Scientist: The target is a DUF2237 family protein.

Target sequence: MLPDPAPERDDIERNVLGGPLQPCGTDPVTGFYRDGHCASGPEDLGRHTVCAVVSTEFLAAQRELGNDLTTPRPEYGFPGLRPGDRWCVVAVRWLQAYQAGAASGVVLAATNARALEVVPLEALRQHAVDVPDDVSGLE

Starting minibinder: LKEGIIRKFEEVADYVVRELGGDDLESYREFKEILRRAAEAESLSRKEIREINEAAEDFMRDAFEAAGDDSYEEVYRRILQF

Predicted structure:
Amino acid sequence: MLPDPAPERDDIERNVLGGPLQPCGTDPVTGFYRDGHCASGPEDLGRHTVCAVVSTEFLAAQRELGNDLTTPRPEYGFPGLRPGDRWCVVAVRWLQAYQAGAASGVVLAATNARALEVVPLEALRQHAVDVPDDVSGLE
Amino acid sequence: LKEGIIRKFEEVADYVVRELGGDDLESYREFKEILRRAAEAESLSRKEIREINEAAEDFMRDAFEAAGDDSYEEVYRRILQF
Repeated sequence: MLPDPAPERDDIERNVLGGPLQPCGTDPVTGFYRDGHCASGPEDLGRHTVCAVVSTEFLAAQRELGNDLTTPRPEYGFPGLRPGDRWCVVAVRWLQAYQAGAASGVVLAATNARALEVVPLEALRQHAVDVPDDVSGLE
Repeated sequence: LKEGIIRKFEEVADYVVRELGGDDLESYREFKEILRRAAEAESLSRKEIREINEAAEDFMRDAFEAAGDDSYEEVYRRILQF
């Protein structure tokens, strides 16, 4: 295998708010490309686009649905998640949990706009943890 | 809401068939029937969501096995897991 650097990520990726995609998290390092962003190119068939703040309930729902996010998988460099961790979750997996009443929090600024191909924006907004506070100081 | 789940799992089915075949398997027909019934339902219960997931796993395992391809766990991980 030739040791070439990975191609640079396209810097036009947008979040669901219409701005530049922000980092989701690096402790643990997340993202399909393990770069801390919920970036999603053509090779990301799962669309790991939702920056979730996982909870005990979300993790349990994911395990029930066939997406065990808590057991470490060293062969894939996956450390296992704990409640409070941020992770770029497969969009349909987040939607399944939402429909089952177990949605996690979502960081909208770190959630790729491509998540909207699967998840309605209103569902994400209902669980946003980074919704702007009162803007009363703008005047 | 359920439309995003159904559409995604139909995309998974189409991908697996394109890469490996398997549209002649009983598990493929069962998976497609479950998705068809889910599309007709007013909403999806927790049980129905589990049934969709189980049917997808059954079909994918069968398709990889029939093709003699030992990549099921890695592909399932990339598409539907961490």

All structures and binding outcomes here are computed, not measured.

The first step is R50H, in the binder's third helix, where arginine forms a salt bridge with target Glu64. What happens?

Colleague: Predicted binding stays about the same, so Arg50 remains. Histidine gives up the bridge and leans on target Leu65, which suggests the charge pair is replaceable.

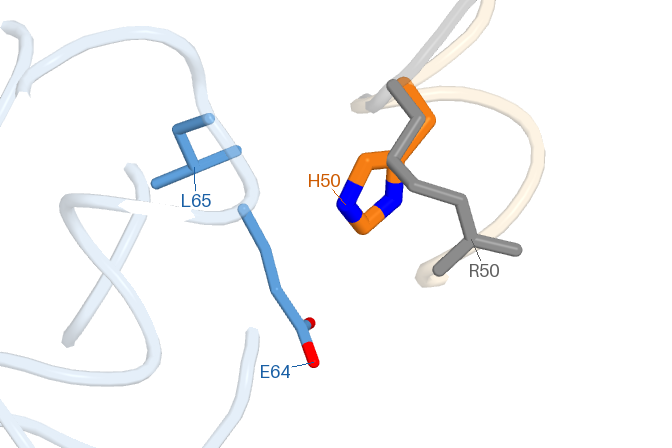
R50H beside target Glu64 and Leu65, with the old side chain gray, the new one orange and target residues blue. The close-ups each come from a single predicted structure, whose polar contacts are dashed; the text goes by what most predictions agree on, which may be fewer bonds.

Scientist: And R46V, in the same helix? That arginine rests against target Ala100 and hydrogen-bonds to its backbone.

Colleague: Computed binding goes up sharply, making this the best design so far. Valine keeps only the nonpolar contact, and a compact side chain may suit that small alanine. Hydrogen bonds also rearrange: binder Leu44 reaches target Gln99, while binder Asn53 trades target Arg93 for the Leu65 backbone.

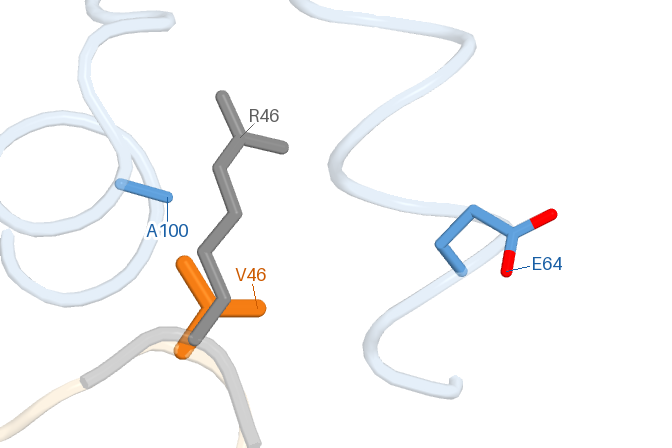
R46V with target Glu64 and Ala100.

Scientist: With Val46 in place, what about S43G? This loop serine just grazes target Gln99.

Colleague: It ranks far worse. Glycine makes no lasting contact, and neighboring binder Leu44 loses its backbone bond to Gln99. Serine probably steadies a loop that glycine leaves too flexible.

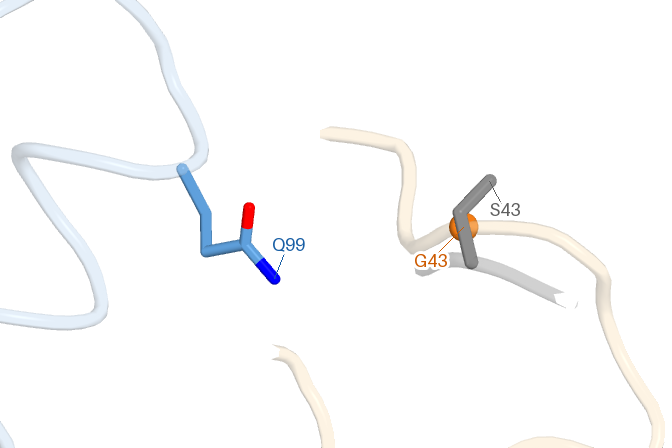
S43G near target Gln99.

Scientist: N53S changes the third-helix asparagine that hydrogen-bonds to target Gln96 and the Leu65 backbone. How does it fare?

Colleague: It is expected to hurt a great deal. Serine only brushes target Arg93 and Gln96, and the binder's first helix shifts its contacts. The side chain is likely too short to span asparagine's partners.

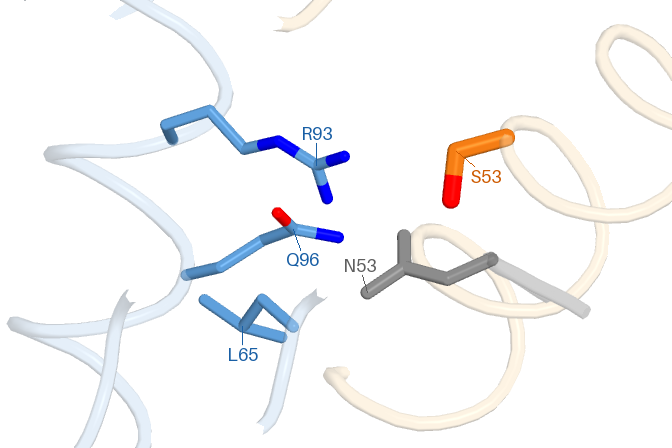
N53S among target Leu65, Arg93 and Gln96.

Scientist: In the fourth helix, Arg78 has only faint contact with target Glu43, Gly46 and His48. What does R78F do?

Colleague: It scores far below the best design so far. The ring meets target Phe32, and its backbone bonds to Gly46, but binder Gln81 loses a bond to target Gly66. Possibly arginine's charge is useful near the acidic Glu43.

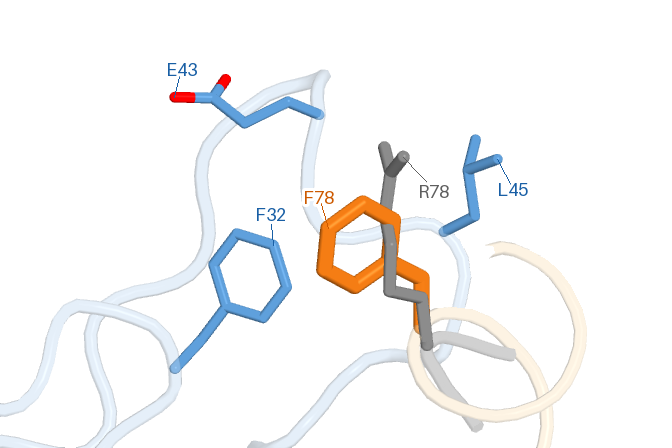
R78F with target Phe32, Glu43 and Leu45.

Scientist: And Q81R, in the binder's tail? Glutamine lies against target Asn67 and bonds to His48 and the Gly66 backbone.

Colleague: That is predicted to bind worse. Only the backbone bond to His48 survives, and the new positive charge sits near target Arg73, which probably repels it.

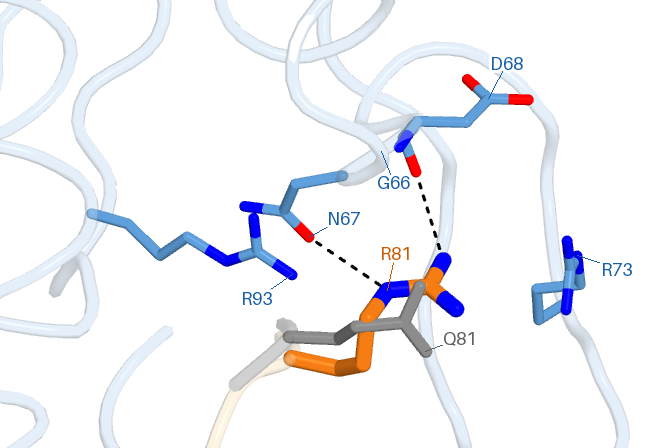
Q81R with target Gly66, Asn67, Asp68, Arg73 and Arg93.

Scientist: Gly4, in the first helix, skims target Val92, Leu95 and Val118. What comes of G4A?

Colleague: Computed binding goes down. The methyl group settles against Val118, while distant binder Gln81 loses its bond to target Gly66. Perhaps even this little bulk changes how the binder sits.

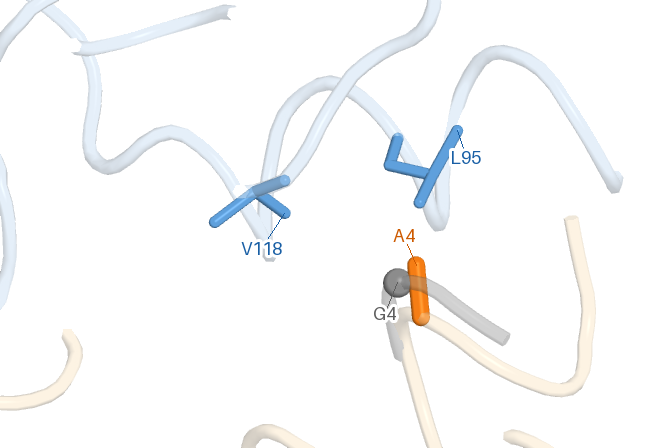
G4A facing target Leu95 and Val118.

Scientist: And G4L, at that same lightly touching glycine?

Colleague: It also ranks worse. Leucine reaches target Pro120, and the same Gln81 bond goes. Both variants add nonpolar contact without benefit, so the helix may need the close approach that glycine allows.

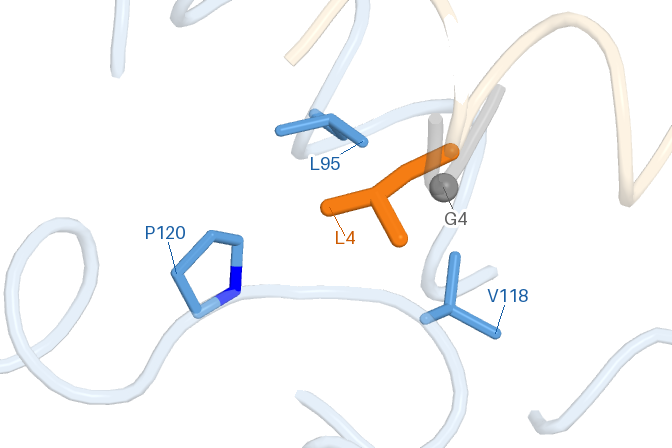
G4L with target Leu95, Val118 and Pro120.

Scientist: Leu80, in the fourth helix, hydrogen-bonds to target Arg93 through its backbone. What about L80F?

Colleague: It is expected to help, and joins Val46 in the best design so far. Phenylalanine keeps that bond and lays its ring against target Val92 and Arg93, probably covering surface that leucine leaves open.

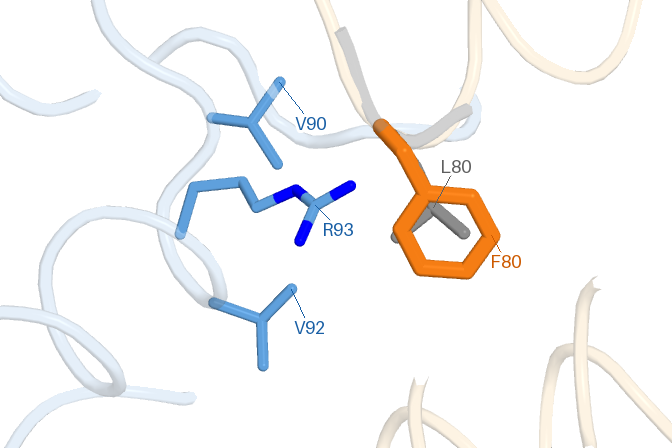
L80F with target Val90, Val92 and Arg93.

Scientist: R7K alters a first-helix arginine that bonds to the backbone of target Glu117. Does it matter?

Colleague: The ranking hardly moves, and Arg7 stays. Lysine retains just a glancing contact with Glu117, so that hydrogen bond seems to contribute little.

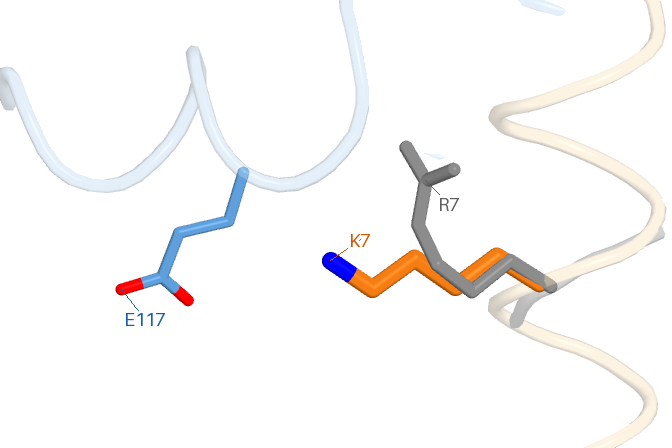
R7K beside target Glu117.

Scientist: In this design, binder Arg78 makes a backbone-to-backbone bond with target Gly46. How does R78Y compare?

Colleague: It scores below the best design so far. Tyrosine contacts target Phe32 but loses that bond. Both aromatics reach Phe32 and both remove the positive charge, which may be the more valuable feature.

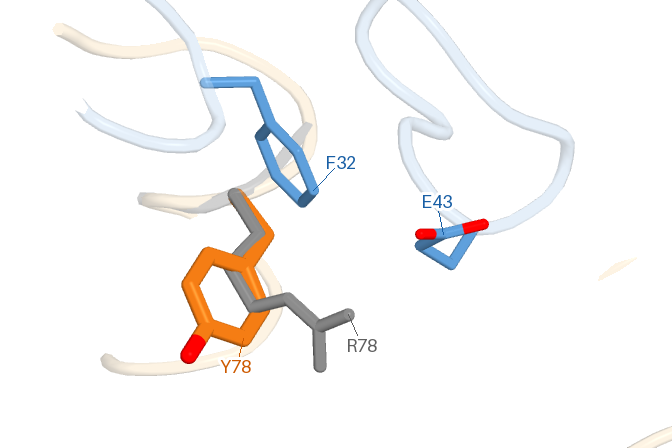
R78Y with target Phe32 and Glu43.

Scientist: What about E11D, in the first helix? Here the glutamate scarcely reaches target Arg47.

Colleague: Computed binding is essentially unchanged, and Glu11 is kept. The shorter aspartate has no persistent partner, but there was apparently little to lose.

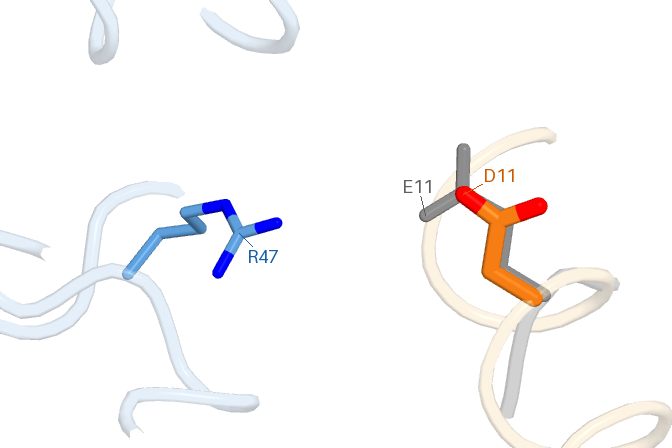
E11D near target Arg47.

Scientist: The binder's Tyr76, in the fourth helix, hydrogen-bonds to target Arg93. What follows from Y76D?

Colleague: It is predicted to bind much worse. Aspartate holds no stable contact, and the binder's tail loses bonds to target Gly66 and Arg34. It is presumably too short to reach Arg93 or support the tail.

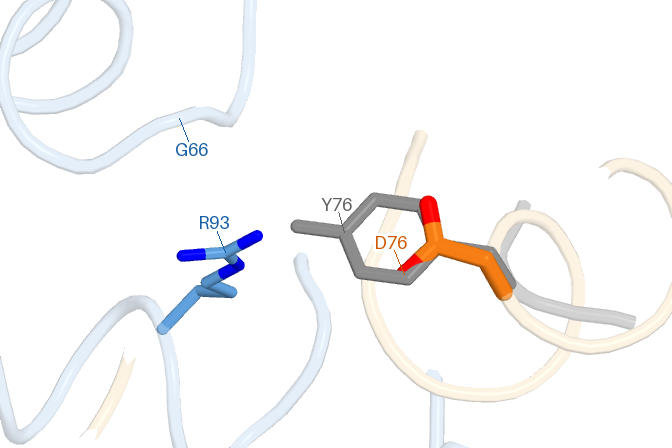
Y76D with target Gly66 and Arg93.

Scientist: Q81N shortens the tail glutamine that meets target His48, Gly66 and Asn67. What is the result?

Colleague: It ranks worse. Asparagine keeps the His48 and Asn67 contacts but exchanges the Gly66 bond for one to target Arg93. Since arginine also loses Gly66, glutamine's reach may fit best here.

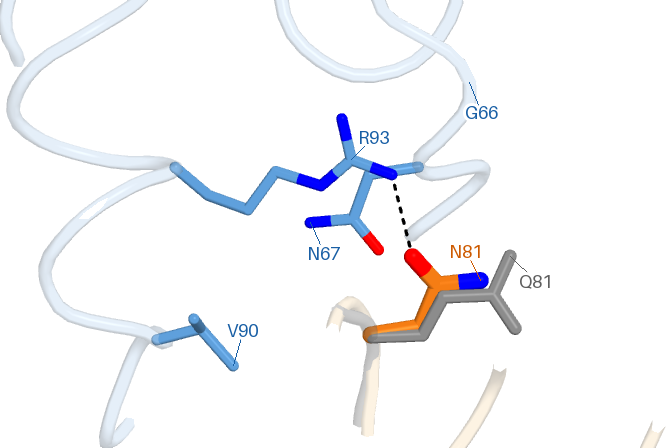
Q81N with target Gly66, Asn67, Val90 and Arg93.

Scientist: And Y76E, again replacing the tyrosine bonded to target Arg93?

Colleague: Computed binding goes down steeply. Glutamate hardly engages Arg93, and binder Phe82 again loses its bond to target Arg34, though it finds others. Neither acid pairs with the arginine, suggesting that tyrosine's ring is needed to position a bonding group.

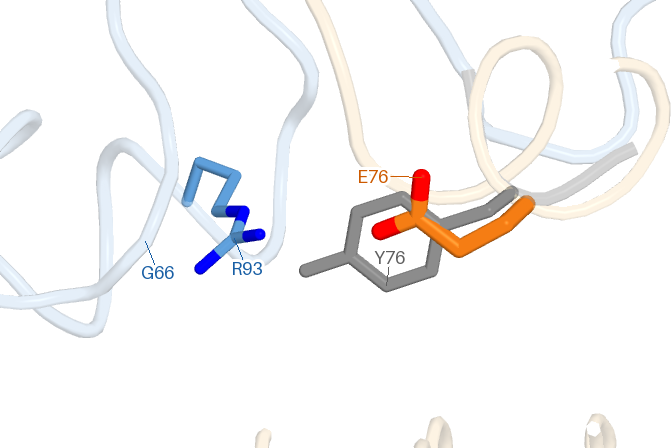
Y76E with target Gly66 and Arg93.

Scientist: Phe9, in the first helix, lightly brushes target Val92 and Gln96. What does F9W do?

Colleague: It is expected to hurt badly. Tryptophan only grazes Gln96, and binder Leu44 loses its bond to target Gln99. The contacts explain little; the larger ring might disturb the binder's own core.

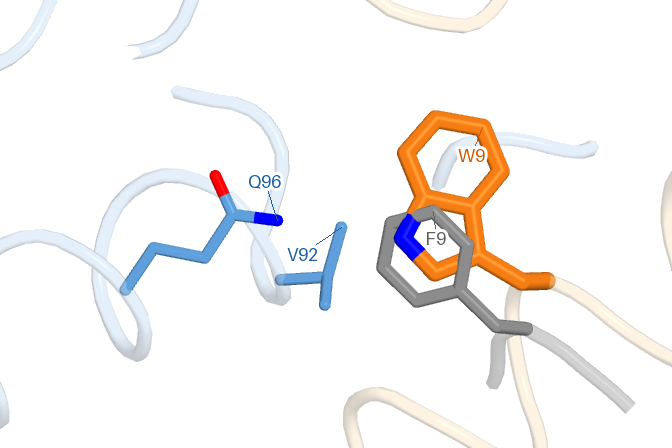
F9W near target Val92 and Gln96.

Scientist: What about N53Y, at the asparagine linking target Leu65 and Gln96?

Colleague: It scores below the best design so far. Tyrosine spreads over target Val92, Arg93 and Gln96, and the binder's first helix shifts. The extra surface apparently cannot make up for asparagine's hydrogen bonds.

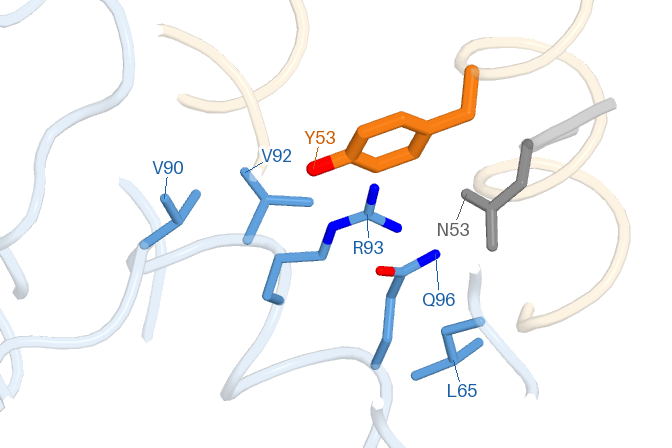
N53Y with target Leu65, Val90, Val92, Arg93 and Gln96.

Scientist: And N53D, which keeps the shape that reaches target Leu65 and Gln96?

Colleague: It ranks far worse. Aspartate retains the Gln96 bond and gains a salt bridge with target Arg93, but cannot donate a hydrogen bond to Leu65's backbone. All three replacements lose that link, so it probably matters.

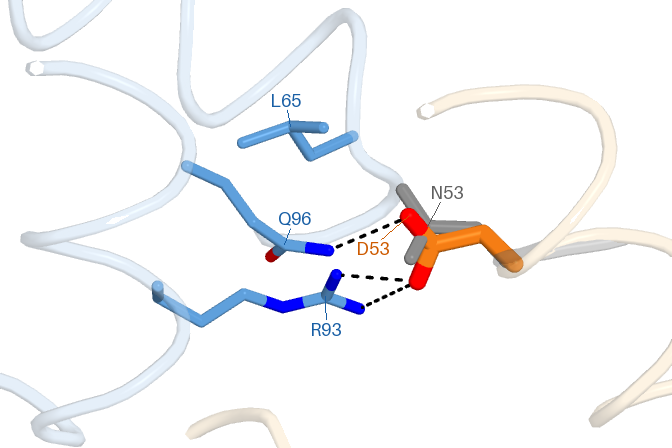
N53D with target Leu65, Arg93 and Gln96.

Scientist: Lys8, in the first helix, touches target Val92, bonds to the Leu45 backbone and sits near Arg47. What about K8F?

Colleague: Computed binding goes up, so this becomes the best design so far. Phenylalanine lies against target Gly46 and Val92, while binder Phe80 leaves Val92. Nonpolar cover and relief from repulsion by Arg47 likely outweigh the lost hydrogen bonds, including binder Gln81's to target Gly66.

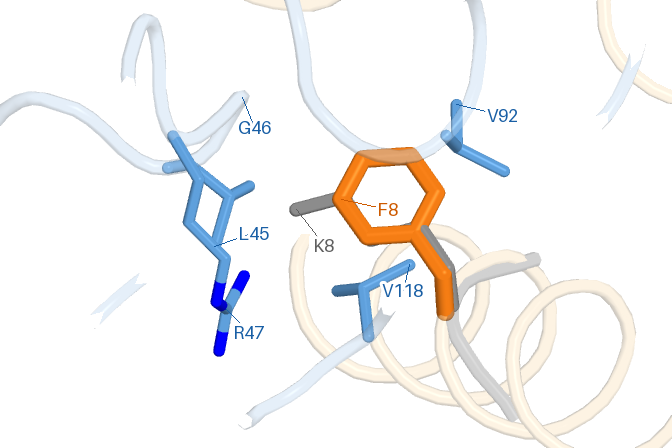
K8F with target Leu45, Gly46, Arg47, Val92 and Val118.

Scientist: Which design is best overall?

Colleague: The one carrying K8F+R46V+L80F, which is predicted to bind far better than the start.

Final sequence: LKEGIIRFFEEVADYVVRELGGDDLESYREFKEILRRAAEAESLSVKEIREINEAAEDFMRDAFEAAGDDSYEEVYRRIFQF

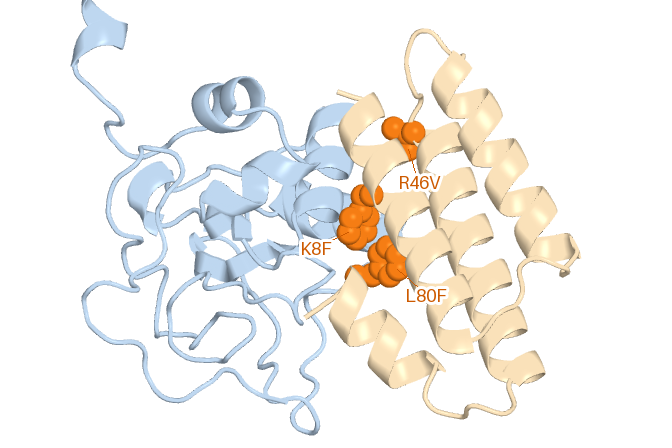
The final complex, with the target pale blue, the binder pale orange and side chains that differ from the start as orange spheres.

Scientist: So what does this target want from a binder?

Colleague: The predictions favor nonpolar cover along the target's helix from Val92 to Ala100, supplied by binder Leu1, Ile5, Phe8, Ile49 and a compact Val46. Binder Tyr15 and Ile79 cover target Leu45, and binder Phe82 sits among target Arg73, Tyr76, Phe78 and Trp87.

For polar links, they favor a neutral amide at binder position 53, bridging target Leu65 and Gln96, and tyrosine at 76, bonding to target Arg93. Phenylalanine is preferred at 80, whose backbone also holds Arg93, and glutamine at 81. Binder positions 7, 11 and 50 tolerate the changes tried.

They disfavor added bulk at binder Gly4 or Phe9, glycine at 43, aromatics in place of Arg78, acids at 53 or 76, and positive charge at 8 or 81, close to the target's arginines.